Recognition of an Agrococcus pyridoxamine 5'-phosphate oxidase by a nanobody

A surface that mixes hydrocarbon with charge poses a double problem: a binder must cover the nonpolar groups while compensating any polar group it strips of water. This site on pyridoxamine 5'-phosphate oxidase from Agrococcus is such a surface, with aromatic rings and valines lying near lysine, glutamate and exposed backbone. The binder is a nanobody of 117 residues, and both chains are numbered sequentially as shown.

Target: MALDETARQHLLAQPLTPILAIERPGHPPIAVPVWHQYSPGGDAWILVGDDSEKARLLREAGSATLVVQEVQPRTHYASAACEVVEEHPATDAERRELAERYLPGAAVEQYLEVAAEFGPEVVFLLRPVAWRAADLTMS

Starting nanobody: EVQLVESGGGLVQPGGSLRLSCVGSGRIFGFFTIGWYRQAPGQEPEFLARISSRGSTNYADSVKGRFTISRDLAKSTVYLQMDYLKPEDTAVYYCNANNEVRDFDAWGQGTQVTVSS

The predicted pose of the binder on its target:
């Protein structure tokens, strides 16, 4: 059963470690997990390494799909086809926001210390332009 | 910057044992999959063992039963215990830390293991 607009936006807003799918011309797309943030009715954003394959492919494609799935209490998914609308260097506040969203509070500071020692990161803003979303719960 | 430092390599006789250590900066090992690889000259790197962030271990068939990976999270250290060493185990051994969700991939500089009479 298809999810309505409110339901699919709410599902994408959950910290469900979406799969990011990006085209590769002449090859199967990559499809890999990422940390993201999303405000219902607005844009999603992701944080990736500046020299990463994800960043290179996002710059080349200008688009990507985010997929989230939850299997309990119900089996449902939301897939948002997105356009890349902005890229900027990641701030410490953005790194903290994603860490707080996805990690237990006690682990956030330890993670940020490790992450600060890795290379530069960038944020991509992803605007949903098309959706596929359904409740797949059987019975 | 994340640093992984391998140690414990050296010269050992066939049938001997060595324990390699991989020490990471910070508390990296609770967030990453840590793996051991080796590379002999002119060869592609060979996967040996890995331990996931949750502690699950996997081994290559070539070393199963002889090599054991373990970790001490409090010391940010991962170990590779190597028993019954053979001349074909001679290589540079590398530690790797990886987390694909966050685009983290780091390699140590390697430690030489030589198995010879």
């Amino acid at each position: 059963m298809a999810l309505d607009e409110t339901a699919r936006q709410h599902l994408l807003a959950q910290p469900l470690t979406p799969i990011l799918a990006i085209e590769r011309p002449g090859h199967p797309p990559i499809a890999v997990p990422v940390w993201h943030q999303y405000s219902p009715g607005g844009d999603a954003w992701i944080l990736v390494g500046d020299d990463s394959e994800k960043a290179r492919l996002l710059r080349e494609a200008g688009s990507a799909t985010l997929v989230v799935q939850e299997v309990q209490p119900r089996t449902h998914y939301a897939s948002a086809a997105c356009e890349v609308v902005e890229e900027h260097p990641a701030t410490d506040a953005e790194r903290r926001e994603l860490a707080e969203r996805y990690l237990p509070g006690a682990a956030v500071e330890q993670y940020l210390e490790v992450a600060a020692e890795f290379g530069p990161e960038v944020v991509f803003l992803l605007r949903p332009v098309a959706w596929r979303a359904a409740d797949l719960t059987m019975s | 910057e994340v640093q992984l430092v391998e140690s414990g390599g050296g010269l050992v006789q066939p049938g001997g044992s060595l324990r390699l250590s991989c020490v990471g900066s910070g508390r990296i090992f609770g967030f990453f999959t840590i793996g051991w690889y080796r590379q002999a000259p002119g060869q592609e790197p060979e996967f040996l063992a890995r331990i996931s962030s949750r502690g699950s271990t996997n081994y290559a068939d070539s070393v199963k039963g002889r090599f054991t990976i373990s970790r001490d999270l409090a010391k940010s250290t991962v170990y590779l215990q190597m028993d019954y060493l053979k001349p074909e185990d001679t290589a540079v051994y590398y530690c790797n830390a990886n987390n694909e969700v966050r685009d983290f991939d780091a390699w140590g500089q390697g430690t030489q293991v030589t198995v010879s009479s």

At the outset, the binder's CDR1 loop lays R27, I28, F31 and F32 along the target's surface from L103 to F118. Its CDR3 residues 100 to 104 reach the target's V32 to W35, the region around K54, and the rings of Y111 and F118. The framework adds hydrogen bonds to target E117.

All structures and binding effects here come from computation and await confirmation by experiment. Each variant is made from, and compared with, the baseline, meaning the best design so far.

1. The computed verdict on R27K with F104M is improved binding. The binder's lysine rests against target Q110 as the arginine did, and its methionine takes over the phenylalanine's contacts with target Y111, A115 and F118. Binder E100 loses touch with target V32. These contacts do not explain the gain, and neither swap can be credited alone. Both enter the baseline.

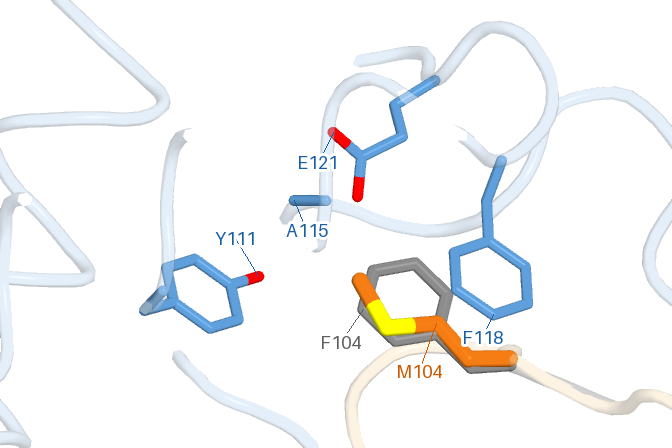
F104M beside target Y111, A115 and F118, with the old side chain in gray, the new one in orange and target residues in blue. These views use one predicted model apiece and draw its polar contacts as dashes; a bond that most other predictions lack is treated as absent in the text.

2. All told, the V101I and R102F variant is predicted to bind more strongly. Isoleucine keeps the valine's contacts with target P33 and W35, though not V34. Phenylalanine gives up the arginine's hydrogen bonds to target Y111 and the L47 backbone, and its salt bridge to E121, but still lies against W35 and Y111 and now reaches F118. Nearby, binder M104 leaves target Y111 and A115, while binder E100 regains target V32 and the framework gains hydrogen bonding to E117. A nonpolar ring may suit this aromatic cluster better than a charge does, although the swaps are not separated. Both are carried forward.

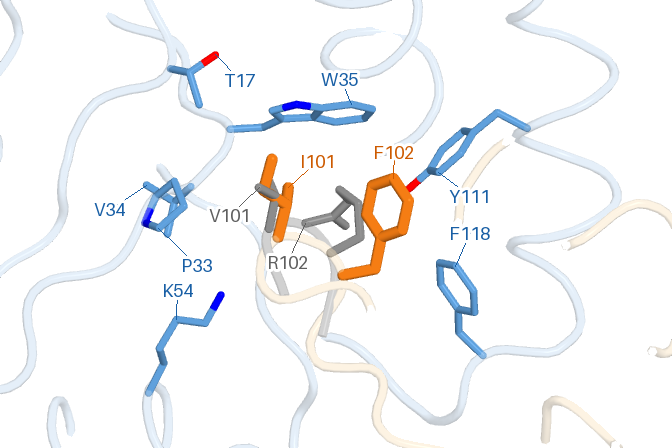
V101I and R102F with target P33, W35, Y111 and F118.

3. Against the baseline, I101H with D103Y is predicted to leave the nanobody a far poorer binder. No reliable bound arrangement emerges, so only the old contacts can be read. Binder I101 covers target P33 and W35, while binder D103 pairs with the charge of target K54 and hydrogen-bonds to the G49 backbone. Tyrosine cannot reproduce that ion pair, and histidine brings polarity to a nonpolar patch; either could be responsible.

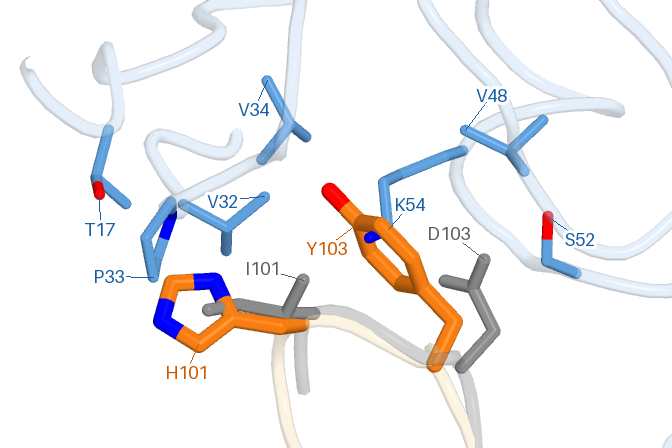
I101H and D103Y, laid onto the baseline's pose, near target P33, V34, S52 and K54.

4. The I101L and F102V variant shows much poorer modelled binding. Leucine keeps target P33 and W35 and adds V34, whereas valine retains Y111 and F118 but falls short of W35. Thinner coverage of the target's aromatic cluster is a plausible cost, as is the altered branching at binder position 101.

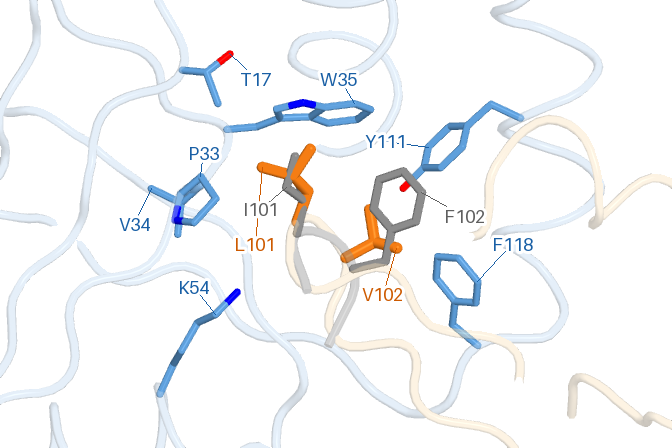
I101L and F102V with target P33, V34, W35, Y111 and F118.

5. With F31D present, the binder's hold on the target is expected to loosen sharply. In the baseline, the phenylalanine ring lies across target Q110, Y111 and V114; with aspartate, the complex cannot be placed with confidence. A short carboxylate probably covers little of this helical face and is costly to remove from water.

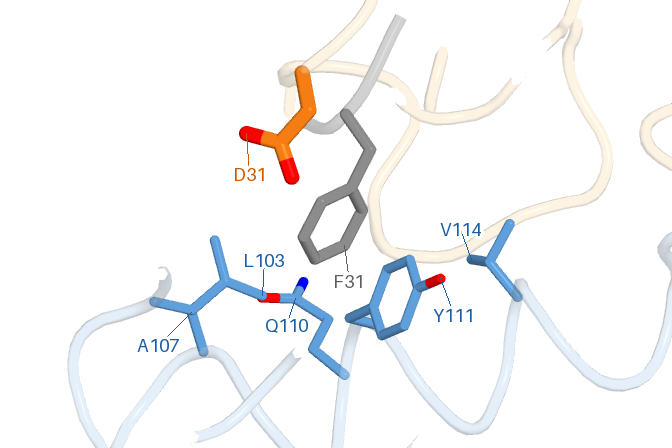
F31D beside target Q110, Y111 and V114.

6. For I101F, the predicted verdict is reduced binding. The ring keeps the isoleucine's contacts with target P33 and W35 and adds T17 and V34, and the residue gains a backbone hydrogen bond to target K54. Its neighbour, binder E100, however, loses its own backbone hydrogen bond to K54 and its contact with target V32. The extra bulk seems to shift the loop, so that touching more of the target does not amount to fitting it better.

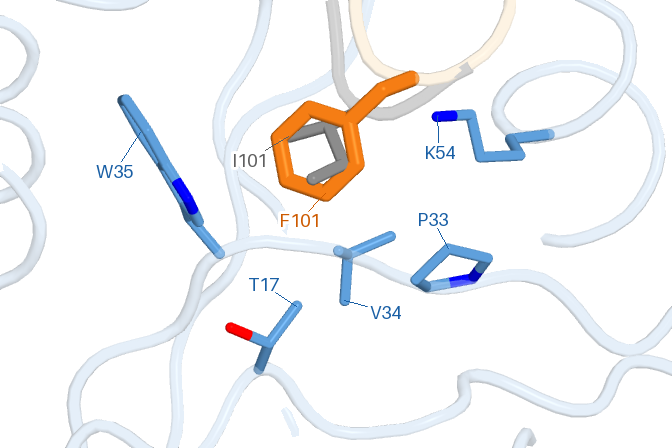
I101F among target T17, P33, V34, W35 and K54.

7. Overall, the F102Y variant is computed to bind far more weakly. The phenylalanine sits among target W35, Y111 and F118, and the tyrosine version yields no dependable structure of the complex. Since the two differ only by a hydroxyl, the likely inference is that this group finds either no room or no hydrogen-bonding partner. A swap that looks conservative can be drastic among closely fitted rings.

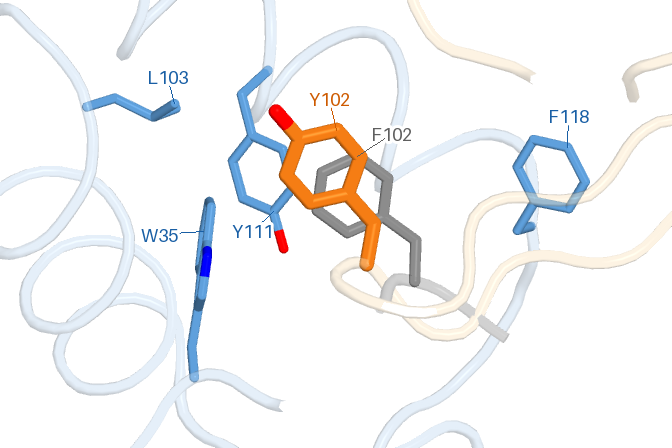
F102Y with target L103, W35, Y111 and F118.

8. Relative to the baseline, I101L with F102W is predicted to make a much poorer binder. Tryptophan meets target W35, Y111 and F118 just as phenylalanine does, and leucine again adds V34, but binder F31 loses target Y111. The larger ring may crowd the place where CDR1 and CDR3 meet. Leucine is shared with variant 4, however, and could contribute to both losses.

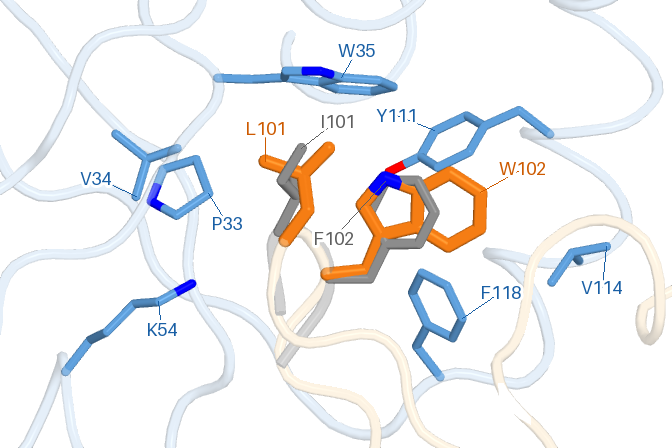
I101L and F102W with target P33, W35, Y111, V114 and F118.

9. The I28E and F31H variant shows far poorer predicted binding. The original binder residues both lean on target V114, and F31 also covers Q110 and Y111. The new side chains have no trustworthy placement. Added polarity on this helical face is a reasonable explanation, in line with F31D, but the share of each swap is unknown.

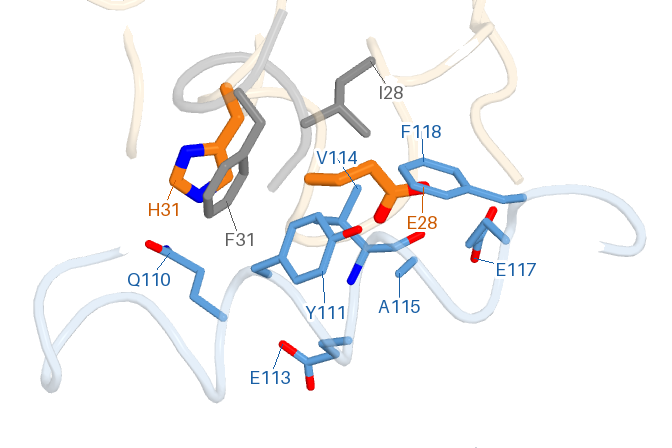
I28E and F31H, superimposed on the baseline's pose, beside target Q110, Y111 and V114.

10. Once E100R is introduced, the binder's modelled hold loosens greatly. The glutamate lies against target V32 and P33 and makes a backbone hydrogen bond to K54, whereas the arginine variant settles into no convincing complex. Reversing the charge near the target's lysine may cause repulsion, or the longer side chain may simply not fit.

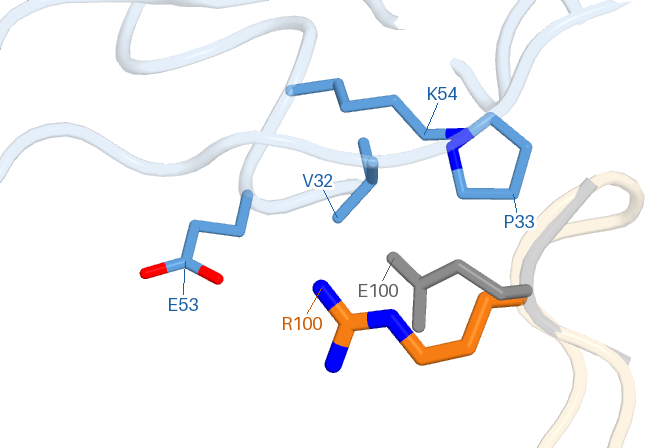
E100R near target V32, P33, E53 and K54.

11. The computed verdict on I28M with D103S is greatly reduced binding. The bound geometry is too uncertain to say whether methionine keeps the isoleucine's contact with target V114. Serine can form hydrogen bonds, but it is shorter than the aspartate that reaches the target's G49 backbone and has no charge to offer K54. That loss is a plausible cause, although this pair does not isolate it.

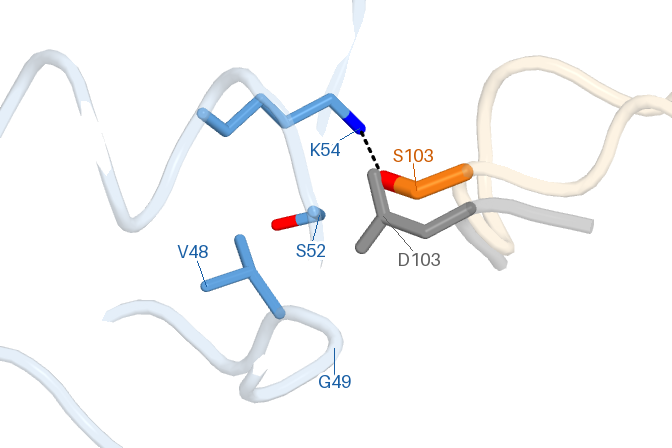
D103S beside target V48, G49, S52 and K54.

12. All told, the D103A variant is expected to bind far more weakly. Alanine removes the carboxylate that engages both target K54 and the G49 backbone, and no well-defined binding mode remains. Here the swap stands alone and adds no bulk, which suggests that the aspartate's polar interactions themselves matter. The tyrosine and serine variants agree with that reading.

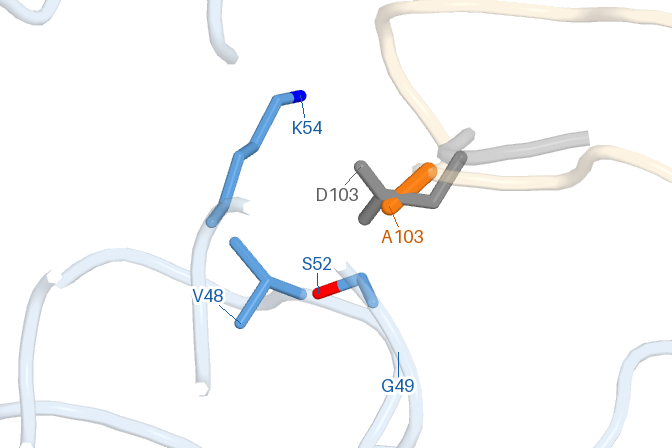
D103A with target V48, G49, S52 and K54.

13. Against the baseline, which is still variant 2, K27H is predicted to give a better binder. The lysine only grazes target Q110 and V114, whereas histidine rests properly against Q110. A compact ring may settle on the glutamine more readily than a long, flexible chain does. H27 joins the baseline.

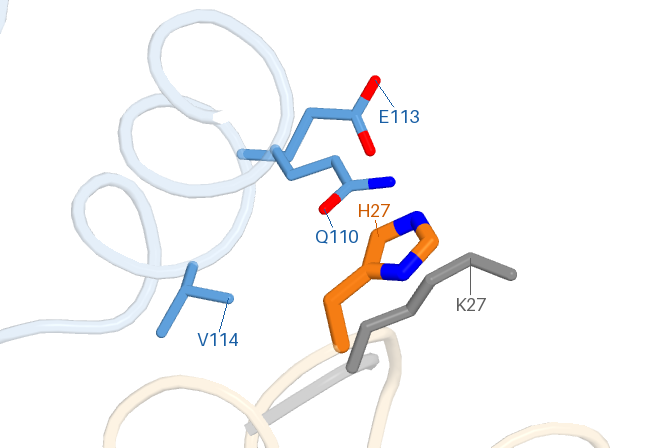
K27H beside target Q110, E113 and V114.

14. The F32N and F102V variant shows poorer computed binding. Binder F32 covers target V114 and F118, but asparagine finds no lasting partner there. Valine this time reaches target W35 as well as Y111 and F118. Elsewhere, binder I101 gains target V34, while binder F31 and E100 lose target V114 and V32, respectively. Removing both rings probably thins the nonpolar interface. The loss is milder than in variant 4, which casts some suspicion on I101L there, although the baselines differ.

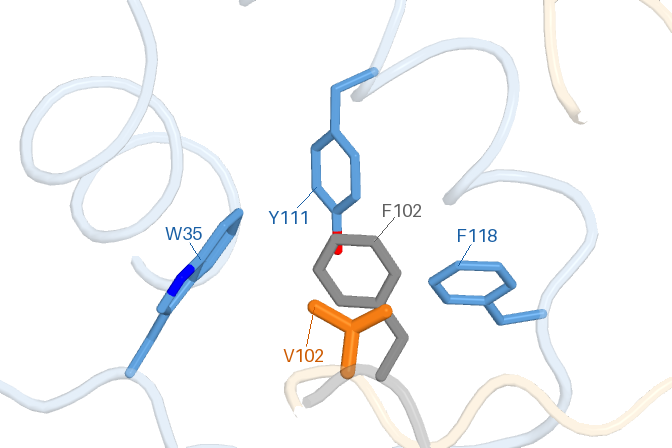
F102V among target W35, Y111 and F118.

15. Provided S53P and M104I are present, the binder's hold is predicted to tighten. Binder position 53, in CDR2, makes no consistent contact with the target as either serine or proline, and isoleucine touches target F118 as methionine did. The contacts therefore leave the gain unexplained. Both new residues are less flexible and might help to organize their loops before binding. The two pass into the baseline together.

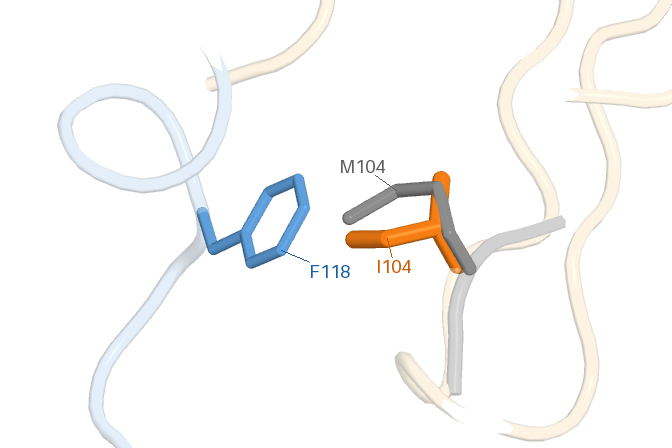
M104I beside target F118.

16. On I101R with I104A, the modelled verdict is greatly reduced binding. In the baseline, binder I101 spans target P33, V34 and W35, and binder I104 meets target F118; the variant has no credible docked position. Arginine brings a charge to a nonpolar patch near target K54, and alanine offers F118 little surface. Either might account for the loss, and neither is kept.

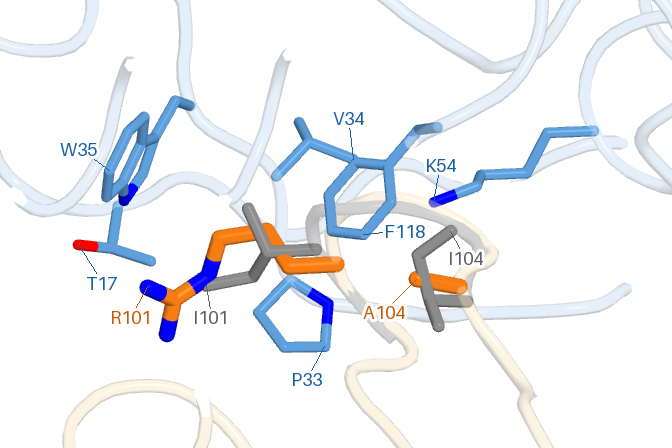
I101R and I104A with target P33, V34, W35, K54 and F118.

The best design overall is variant 15, which differs from the start by R27H, S53P, V101I, R102F and F104I. It is predicted to bind far better than the starting nanobody, and its interface is modelled with confidence.

Final nanobody: EVQLVESGGGLVQPGGSLRLSCVGSGHIFGFFTIGWYRQAPGQEPEFLARISPRGSTNYADSVKGRFTISRDLAKSTVYLQMDYLKPEDTAVYYCNANNEIFDIDAWGQGTQVTVSS

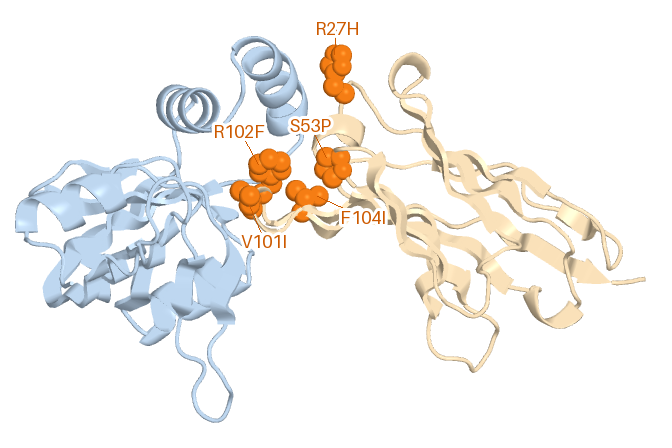
The whole final complex, with the target in pale blue, the binder in pale orange and the side chains that differ from the start as orange spheres.

The predictions favor a binder whose CDR3 combines closely fitted nonpolar side chains with a polar anchor. That means isoleucine at 101 against target P33 to W35, phenylalanine at 102 among target W35, Y111 and F118, and a hydrophobic residue such as isoleucine at 104 beside F118. Aspartate at binder position 103 supplies the anchor to target K54 and the G49 backbone, and glutamate is preferred to arginine at 100. In CDR1, they favor phenylalanines at 31 and 32 over the target's V114 region and histidine at 27 against Q110, with the framework hydrogen-bonding to target E117.

The clearest things to avoid in the binder, judging from single swaps, are loss of the carboxylate at 103, an acid at 31, arginine at 100, a hydroxyl on the ring at 102 and a bulky ring at 101. Paired swaps argue less directly against polar residues at 28, 32 and 101, leucine at 101, a smaller or larger residue at 102, and alanine at 104.